# Substitutions in a nanobody directed at an Anaerolineae carrier domain

The starting design was a 126-residue nanobody (VHH) that took up no reliable position on its target, a carrier domain-containing protein from Anaerolineae. All structures and binding effects described here were computed, and none was measured.

Target sequence: MDGKKLRCLRNARRCLANRKGSSIKKKDIKMDKKTIIEKLEKRIVSDILKEPGRTIAFDEALISSGLIDSFSMVDIALIVEDLFDVQIDDAELSADTFDTLDQLADLIQQRL

Starting design: QVQLVESGGGLVQAGGSLRLSCAVSGRIDDGDIMGWFRQAPGKEREFVATIRLIDNRALYADSVKGRFTISRDTAKNMVFLQMNSLKIEDTALYYCAVQGLRKGFPFFLAEFYDYWGQGTQVTVSS

Predicted starting complex, target first:
Amino acid sequence: MDGKKLRCLRNARRCLANRKGSSIKKKDIKMDKKTIIEKLEKRIVSDILKEPGRTIAFDEALISSGLIDSFSMVDIALIVEDLFDVQIDDAELSADTFDTLDQLADLIQQRL
Amino acid sequence: QVQLVESGGGLVQAGGSLRLSCAVSGRIDDGDIMGWFRQAPGKEREFVATIRLIDNRALYADSVKGRFTISRDTAKNMVFLQMNSLKIEDTALYYCAVQGLRKGFPFFLAEFYDYWGQGTQVTVSS
């Protein structure tokens, strides 16, 4: 896929945010870290691990433990964009940037 | 400890096809990631394709998506790169590599691959 299609996807996300033209920014106020972690955990265990009954502790190592490899980091970035409309760049897909749900939620919260 | 031998390179006309092979000897496990990189003269080594060995999931550089296919023969410990609709800009020395010792590092960056082959030349003529 060329870079023009990638830019269209980002523009579509911006258009989606505009459709929710409420004057009250409930997402910014109500998206606490616990909620972010719960949404991430649910999607990660179902979509990536394929183990819907499994739980992941908020401080459990994801990448350095081998639970999530660099391929699954691509899926995590897509899940984050889908759930929160937050972009994670390819250069940020490493254990140096985040290795736990807690750290990933921090990153997401900073970019909301 | 891990040795990689590429083969299948050669001269091909634009629009043609080639299949590269990478034979792996030594210790490798299903949690490892293998990739193909290429380097044209005077250019940086460039990510082409990668495969996760446990489930054969593949990821590709945008420039080759839809034209190249990476695959694995688990029994023979071999990885292949099927290259279709070849273009002049695909001309390069093609390398096979393994990211086994640095799990969790980016699959598209050559610096995080621990073992490399010597390369096989692909030349695409008009």

Numbering runs sequentially along each chain, not by an antibody scheme. Substituted residues always belong to the binder.

## Design 1: Arg57→Val/Pro106→Met

Arg57 in CDR2 and Pro106 in CDR3, neither with assignable contacts, were exchanged for hydrophobic residues. Predicted binding worsened, and the starting design remained the running best. The variant also lacked a dependable pose, so contacts could not explain the loss.

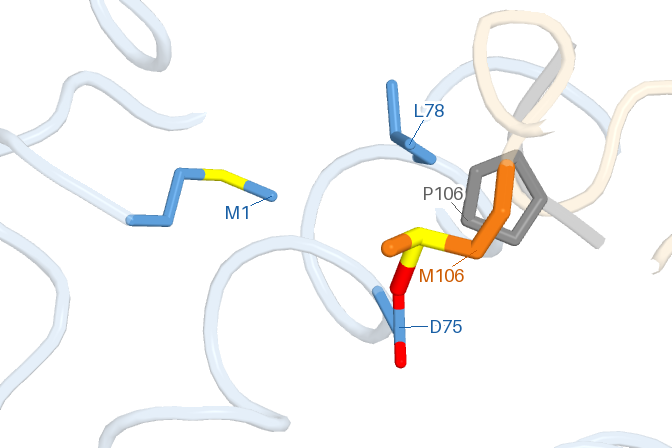
Pro106→Met near target Met1, Asp75 and Leu78, with the old binder overlaid on the new pose (old side chain gray, new orange, target blue). In every panel, a dashed line is a polar contact in that particular model; the text counts only contacts that most of the models share.

## Design 2: Thr50→Leu/Phe108→Tyr

This pair enlarged Thr50 in CDR2 and added a hydroxyl to Phe108 in CDR3, both without known partners. If it were adopted, the target was expected to be held more weakly. Placement stayed uncertain, and neither substitution could be singled out.

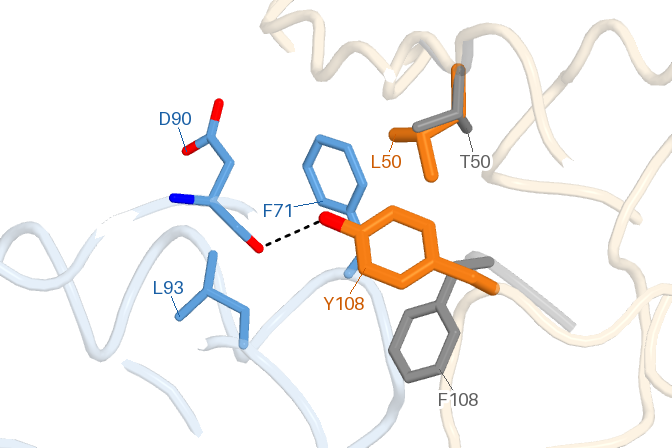
Thr50→Leu/Phe108→Tyr with target Phe71, Asp90 and Leu93, the old binder overlaid on the new pose.

## Design 3: Arg57→Trp/Phe107→Trp

Tryptophan replaced both Arg57 in CDR2 and Phe107 in CDR3, whose contacts were undefined. The variant's computed affinity sank below that of the running best. The extra aromatic surface produced no settled interface.

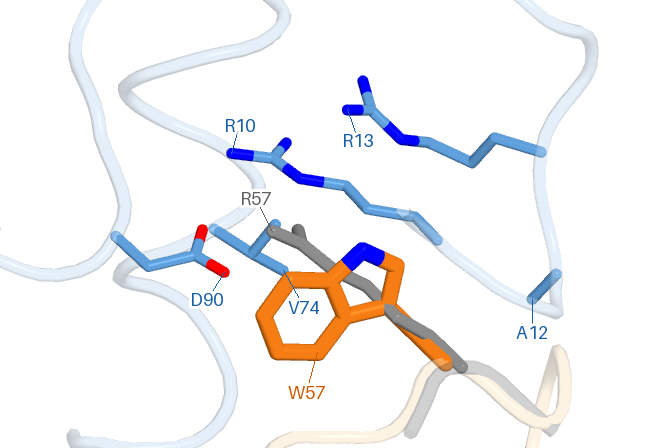
Arg57→Trp with target Arg10, Arg13, Val74 and Asp90, the old binder overlaid on the new pose.

## Design 4: Thr50→Arg/Leu59→Tyr

Two CDR2 residues without established partners grew larger, Thr50 gaining a positive charge and Leu59 an aromatic ring. The effect was to reduce predicted binding. No trustworthy pose emerged to show why.

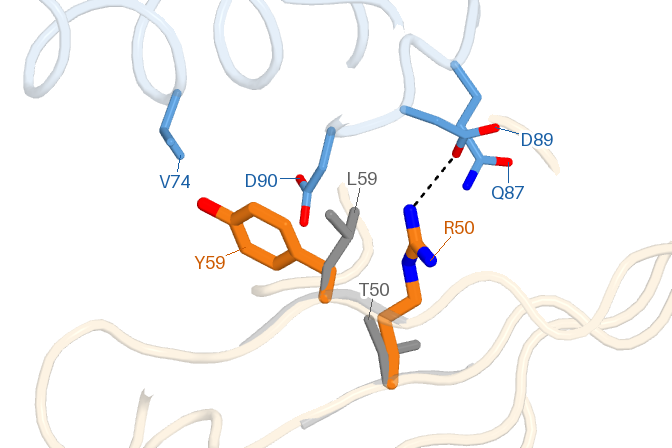
Thr50→Arg/Leu59→Tyr with target Val74, Gln87, Asp89 and Asp90, the old binder overlaid on the new pose.

## Design 5: Ile51→Leu/Arg52→Tyr

In CDR2, where contacts were still unknown, Ile51 became its isomer and Arg52 traded its charge for a ring. The computed verdict was a loss. The binder's position remained unresolved, as did the cause.

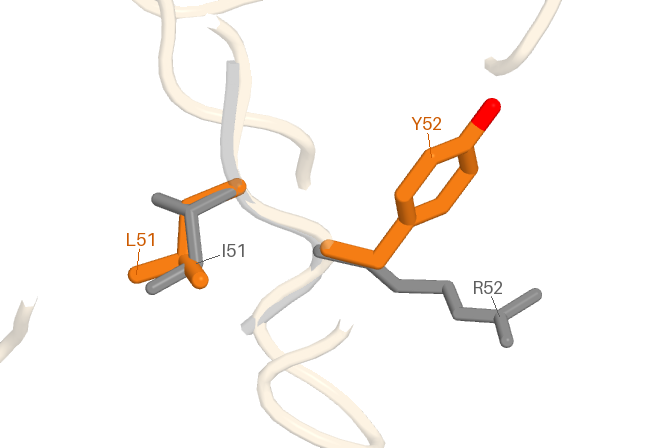
Ile51→Leu/Arg52→Tyr, the old binder overlaid on the new pose, with no target residue near enough to draw.

## Design 6: Ile33→Ala/Gly100→Arg

Ile33 in CDR1 was shortened and Gly100 in CDR3 received a long, charged side chain; neither had defined contacts. With these substitutions, modelled binding held about steady, and they were not kept. Without a credible pose, two negligible effects could not be told from two opposing ones.

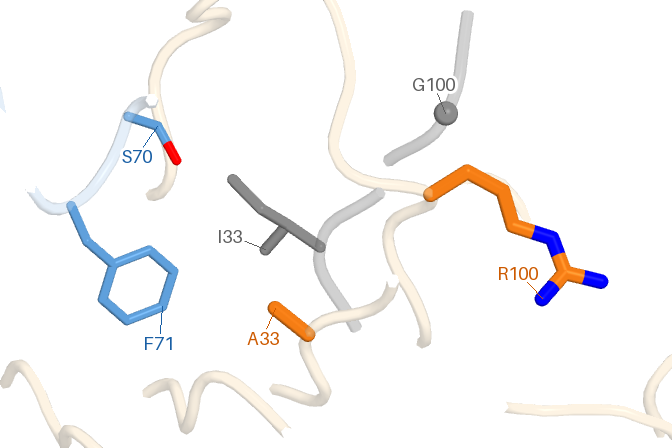
Ile33→Ala/Gly100→Arg with target Ser70 and Phe71.

## Design 7: Arg57→Asn/Phe108→Ile

This pair removed the charge of Arg57 in CDR2 and the ring of Phe108 in CDR3, neither yet placed against the target. Binding was predicted to worsen. The variant's orientation was too uncertain to suggest a reason.

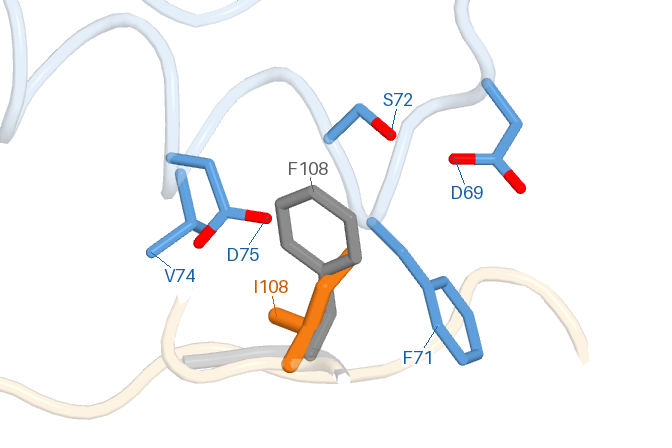
Phe108→Ile with target Asp69, Phe71, Val74 and Asp75, the old binder overlaid on the new pose.

## Design 8: Arg57→Val/Phe107→Leu

Smaller aliphatic residues replaced Arg57 and Phe107, whose partners were undetermined. Adopting them was expected to loosen the hold on the target. No reliable contacts appeared, although every pair that removed Arg57 had so far fared worse.

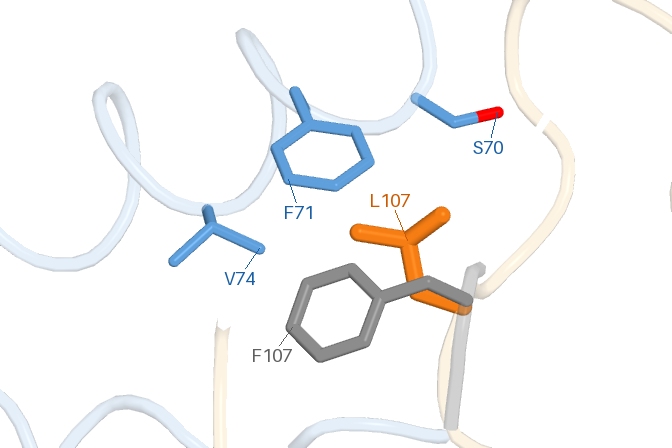
Phe107→Leu with target Ser70, Phe71 and Val74, the old binder overlaid on the new pose.

## Design 9: Arg52→Gly/Pro106→Trp

Arg52 in CDR2 lost its side chain and Pro106 in CDR3 became bulky, again with no prior contacts to compare. Predicted affinity fell below that of the running best. The pose stayed ambiguous; adding glycine and removing proline can both loosen loops, but that explanation was only conjecture.

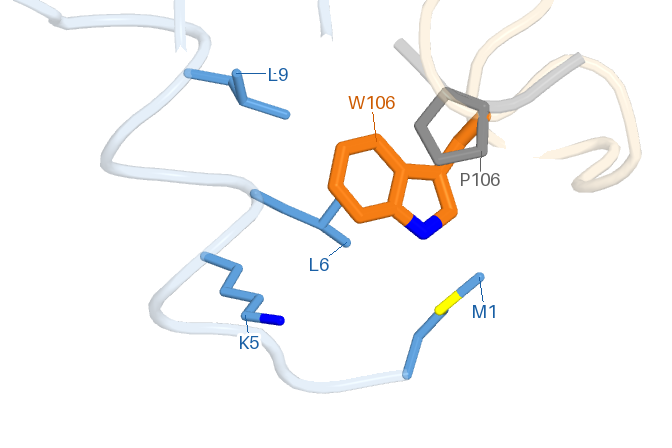
Pro106→Trp with target Met1, Lys5, Leu6 and Leu9, the old binder overlaid on the new pose.

## Design 10: Thr50→Trp/Phe108→Lys

Thr50 took a large ring and Phe108 a positive charge, neither having an identified partner. Together they reduced modelled binding, leaving the starting design as the running best. No convincing interface was available to interpret.

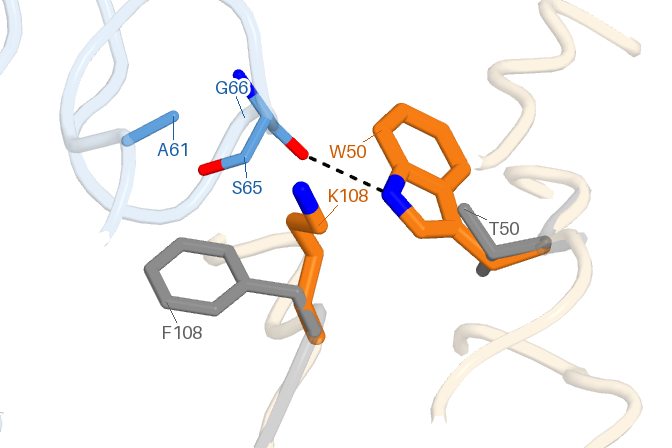
Thr50→Trp/Phe108→Lys with target Ala61, Ser65 and Gly66, the old binder overlaid on the new pose.

## Design 11: Asp32→Tyr/Ile33→Ala

Adjacent CDR1 residues without assignable contacts were changed, acidic Asp32 to tyrosine and branched Ile33 to alanine. The computed verdict was a gain, and this design became the running best.

The binder now adopted a defined pose, with Ala33 resting against target Phe71 and Tyr32 making no persistent contact. The small methyl group may have left room for the target's ring. However, Ile33→Ala had brought no gain alongside Gly100→Arg, so either Tyr32 helped indirectly or Arg100 had masked a benefit.

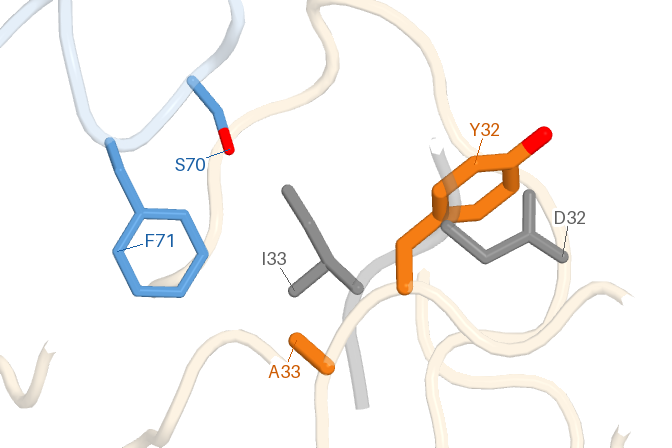
Asp32→Tyr/Ile33→Ala with target Ser70 and Phe71.

## Design 12: Leu59→Tyr/Arg102→Gln

In the running best, Leu59 in CDR2 lay against target Phe71 and Val74, while Arg102 in CDR3 had no lasting contact. When tyrosine and glutamine were introduced, predicted binding declined. The defined pose was lost. Tyrosine may have been too large or polar for this hydrophobic patch, although its effect was not isolated.

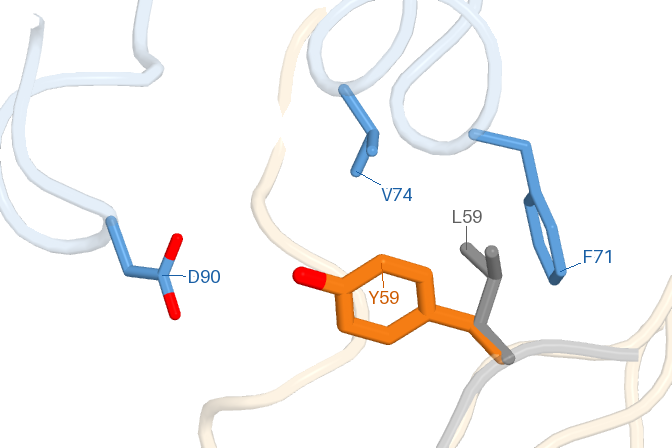
Leu59→Tyr with target Phe71, Val74 and Asp90, the variant overlaid on the earlier pose.

## Design 13: Ile51→Leu/Phe108→Leu

Leucine replaced Ile51, which grazed target Phe71, and Phe108, which leaned on target Asp90 and Ala91. Modelled binding worsened. The variant could not be placed reliably, perhaps because leucine covered that helical surface less well than a flat ring, though the change at position 51 could also have contributed.

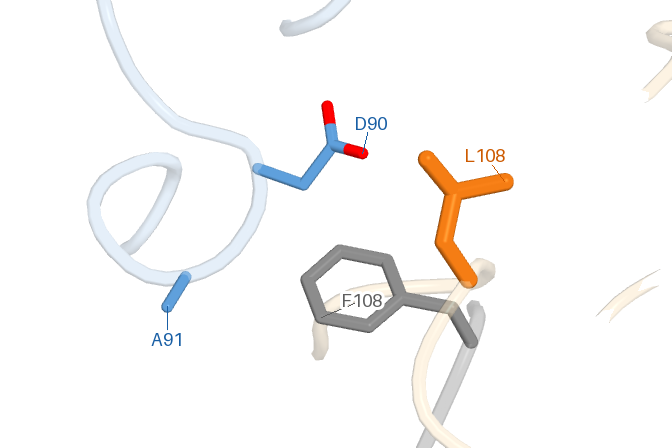
Phe108→Leu with target Asp90 and Ala91.

## Design 14: Leu59→Met/Gly104→Ile

Methionine replaced Leu59 beside target Phe71 and Val74, and isoleucine replaced Gly104 in CDR3, which skimmed target Ile63, Ile68 and Ser70. With this pair, the target was expected to be held far more weakly. No dependable pose remained. A branched side chain may have crowded the target loop or prevented a backbone shape open to glycine, and flexible methionine may have fitted less snugly.

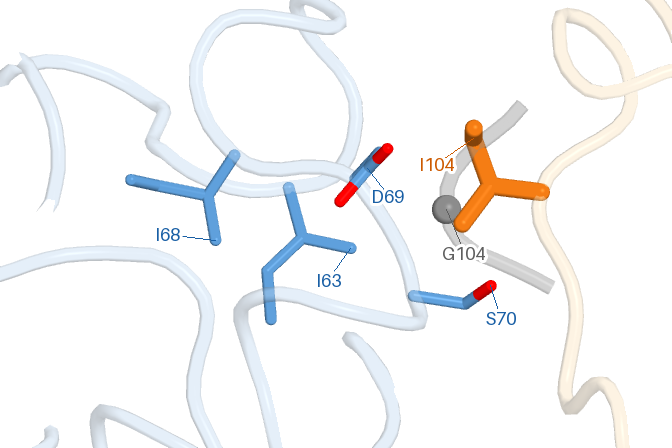
Gly104→Ile with target Ile63, Ile68, Asp69 and Ser70, the variant overlaid on the earlier pose.

## Design 15: Thr50→Phe/Pro106→Phe

Phenylalanine replaced Thr50, which sat against target Phe71, and Pro106, which lightly met target Ser70, Leu93 and Ser94. Computed affinity dropped far below that of the running best. The placement became uncertain. Every replacement tried at either position had been larger and part of a losing pair, suggesting limited room or, at position 106, a need for proline's rigidity.

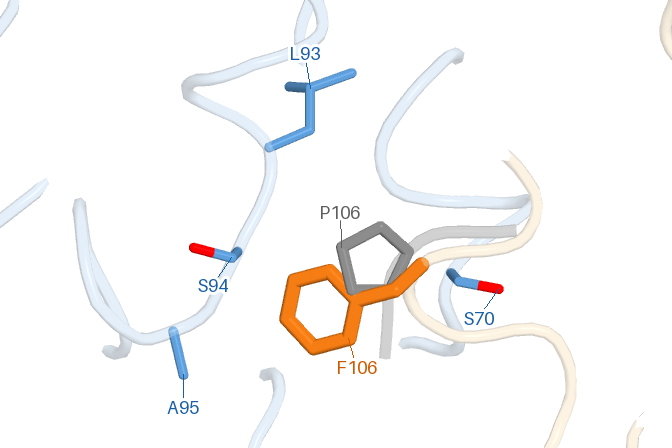
Pro106→Phe with target Ser70, Leu93, Ser94 and Ala95, the variant overlaid on the earlier pose.

## Design 16: Ile51→Leu/Arg57→Lys

Two conservative substitutions altered Ile51, at the edge of target Phe71, and Arg57, which lay against that ring and formed a salt bridge with target Asp75. They sharply reduced predicted binding, and design 11 remained the running best.

The pose dissolved even though the charge was preserved. Arginine's flat guanidinium group may serve a ring and a carboxylate together in a way that lysine cannot. Yet Ile51→Leu had also appeared only in losing pairs, so it could not be assumed harmless.

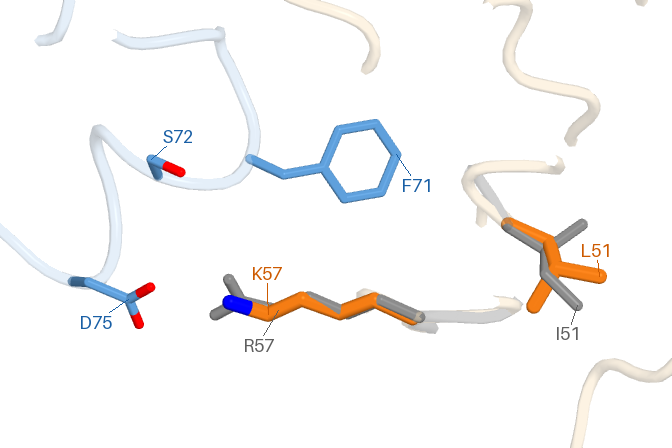
Ile51→Leu/Arg57→Lys with target Phe71, Ser72 and Asp75, the variant overlaid on the earlier pose.

## Design 17: Phe105→Leu/Phe112→Gln

Two CDR3 rings were removed: Phe105 had made a backbone hydrogen bond to target Ser70, and Phe112 had no stable contact. The computed verdict was a large gain, and both substitutions were carried forward.

The pose shifted. Leu105 brushed target Ser70, Met73 and Leu93, and Gln112 just reached target Ser70. Binder Arg102 now lay against target Gly66 and hydrogen-bonded to its backbone, while binder Phe107 left target Ser70 and gained contact with target Asp90. Because the new side chains touched so little, the benefit plausibly came from a less bulky CDR3 settling differently. Neither substitution could be credited alone.

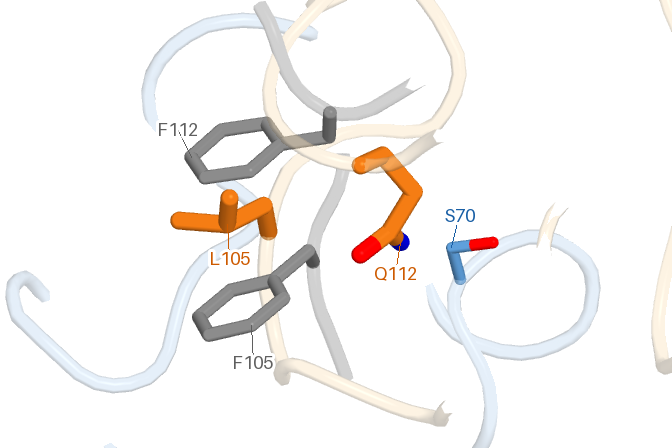
Phe105→Leu/Phe112→Gln with target Ser70.

## Design 18: Ile28→Thr/Ile54→Ser

Small hydroxyl-bearing residues replaced Ile28 in CDR1 and Ile54 in CDR2, neither of which consistently touched the target. When they were introduced into the running best, predicted binding improved, and both were kept. The new residues made no lasting contact either, so the interface did not explain the gain. Polar side chains may simply have suited these loop positions better.

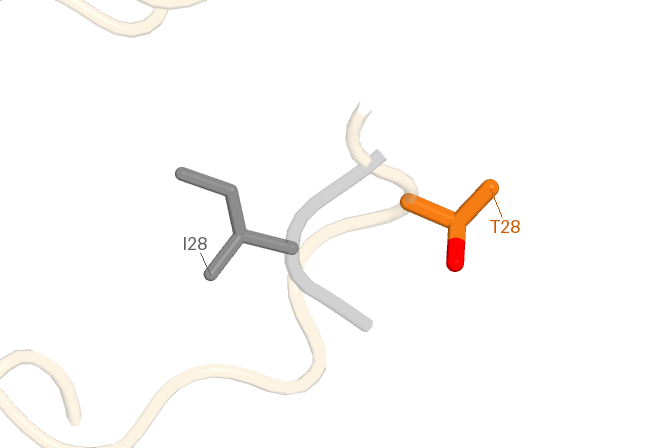
Ile28→Thr, the old binder overlaid on the new pose, with no target residue near enough to draw.

## The final design and the target's preferences

Design 18 was the overall best, carrying Ile28→Thr/Asp32→Tyr/Ile33→Ala/Ile54→Ser/Phe105→Leu/Phe112→Gln. Its predicted binding was far better than that of the starting design, although its interface was modelled with only moderate confidence.

Final design: QVQLVESGGGLVQAGGSLRLSCAVSGRTDDGYAMGWFRQAPGKEREFVATIRLSDNRALYADSVKGRFTISRDTAKNMVFLQMNSLKIEDTALYYCAVQGLRKGLPFFLAEQYDYWGQGTQVTVSS

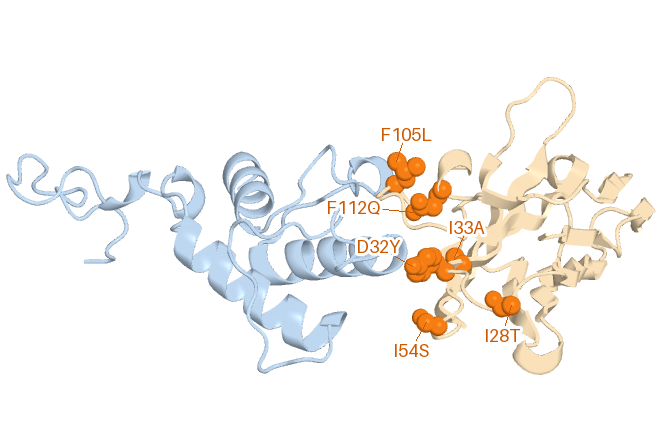
The final complex, with the target pale blue, the binder pale orange and side chains that differ from the start shown as orange spheres.

The modelled interface centred on target Phe71, a helical residue surrounded by binder Ala33, Thr50, Arg52, Arg57 and Leu59. The arginines also engaged its polar neighbours. Binder Arg52 formed a salt bridge with target Asp69 and a hydrogen bond with target Ser72, while binder Arg57 paired with target Asp75 and hydrogen-bonded to the backbone of target Phe71. CDR3 covered the adjoining surface, with Pro106 on target Ser94, Phe107 on target Val74 and Asp90, and Phe108 on target Asp90 and Ala91.

Because substitutions came in pairs, preferences at single positions remained inferences. Around the target's ring, the predictions favored small binder side chains at positions 33 and 50, leucine at 59, and arginines at 52 and 57 to meet the flanking aspartates. In CDR3 they favored glycine at 104, proline at 106 and phenylalanines at 107 and 108, with less bulky residues at 105 and 112 and Arg102 available to the target backbone. Away from the contacts, they favored small polar residues at 28 and 54. They argued against adding bulk at 50, 104 or 106, replacing either CDR2 arginine, or assuming that conservative exchanges at 51, 57, 59 or 108 would be tolerated.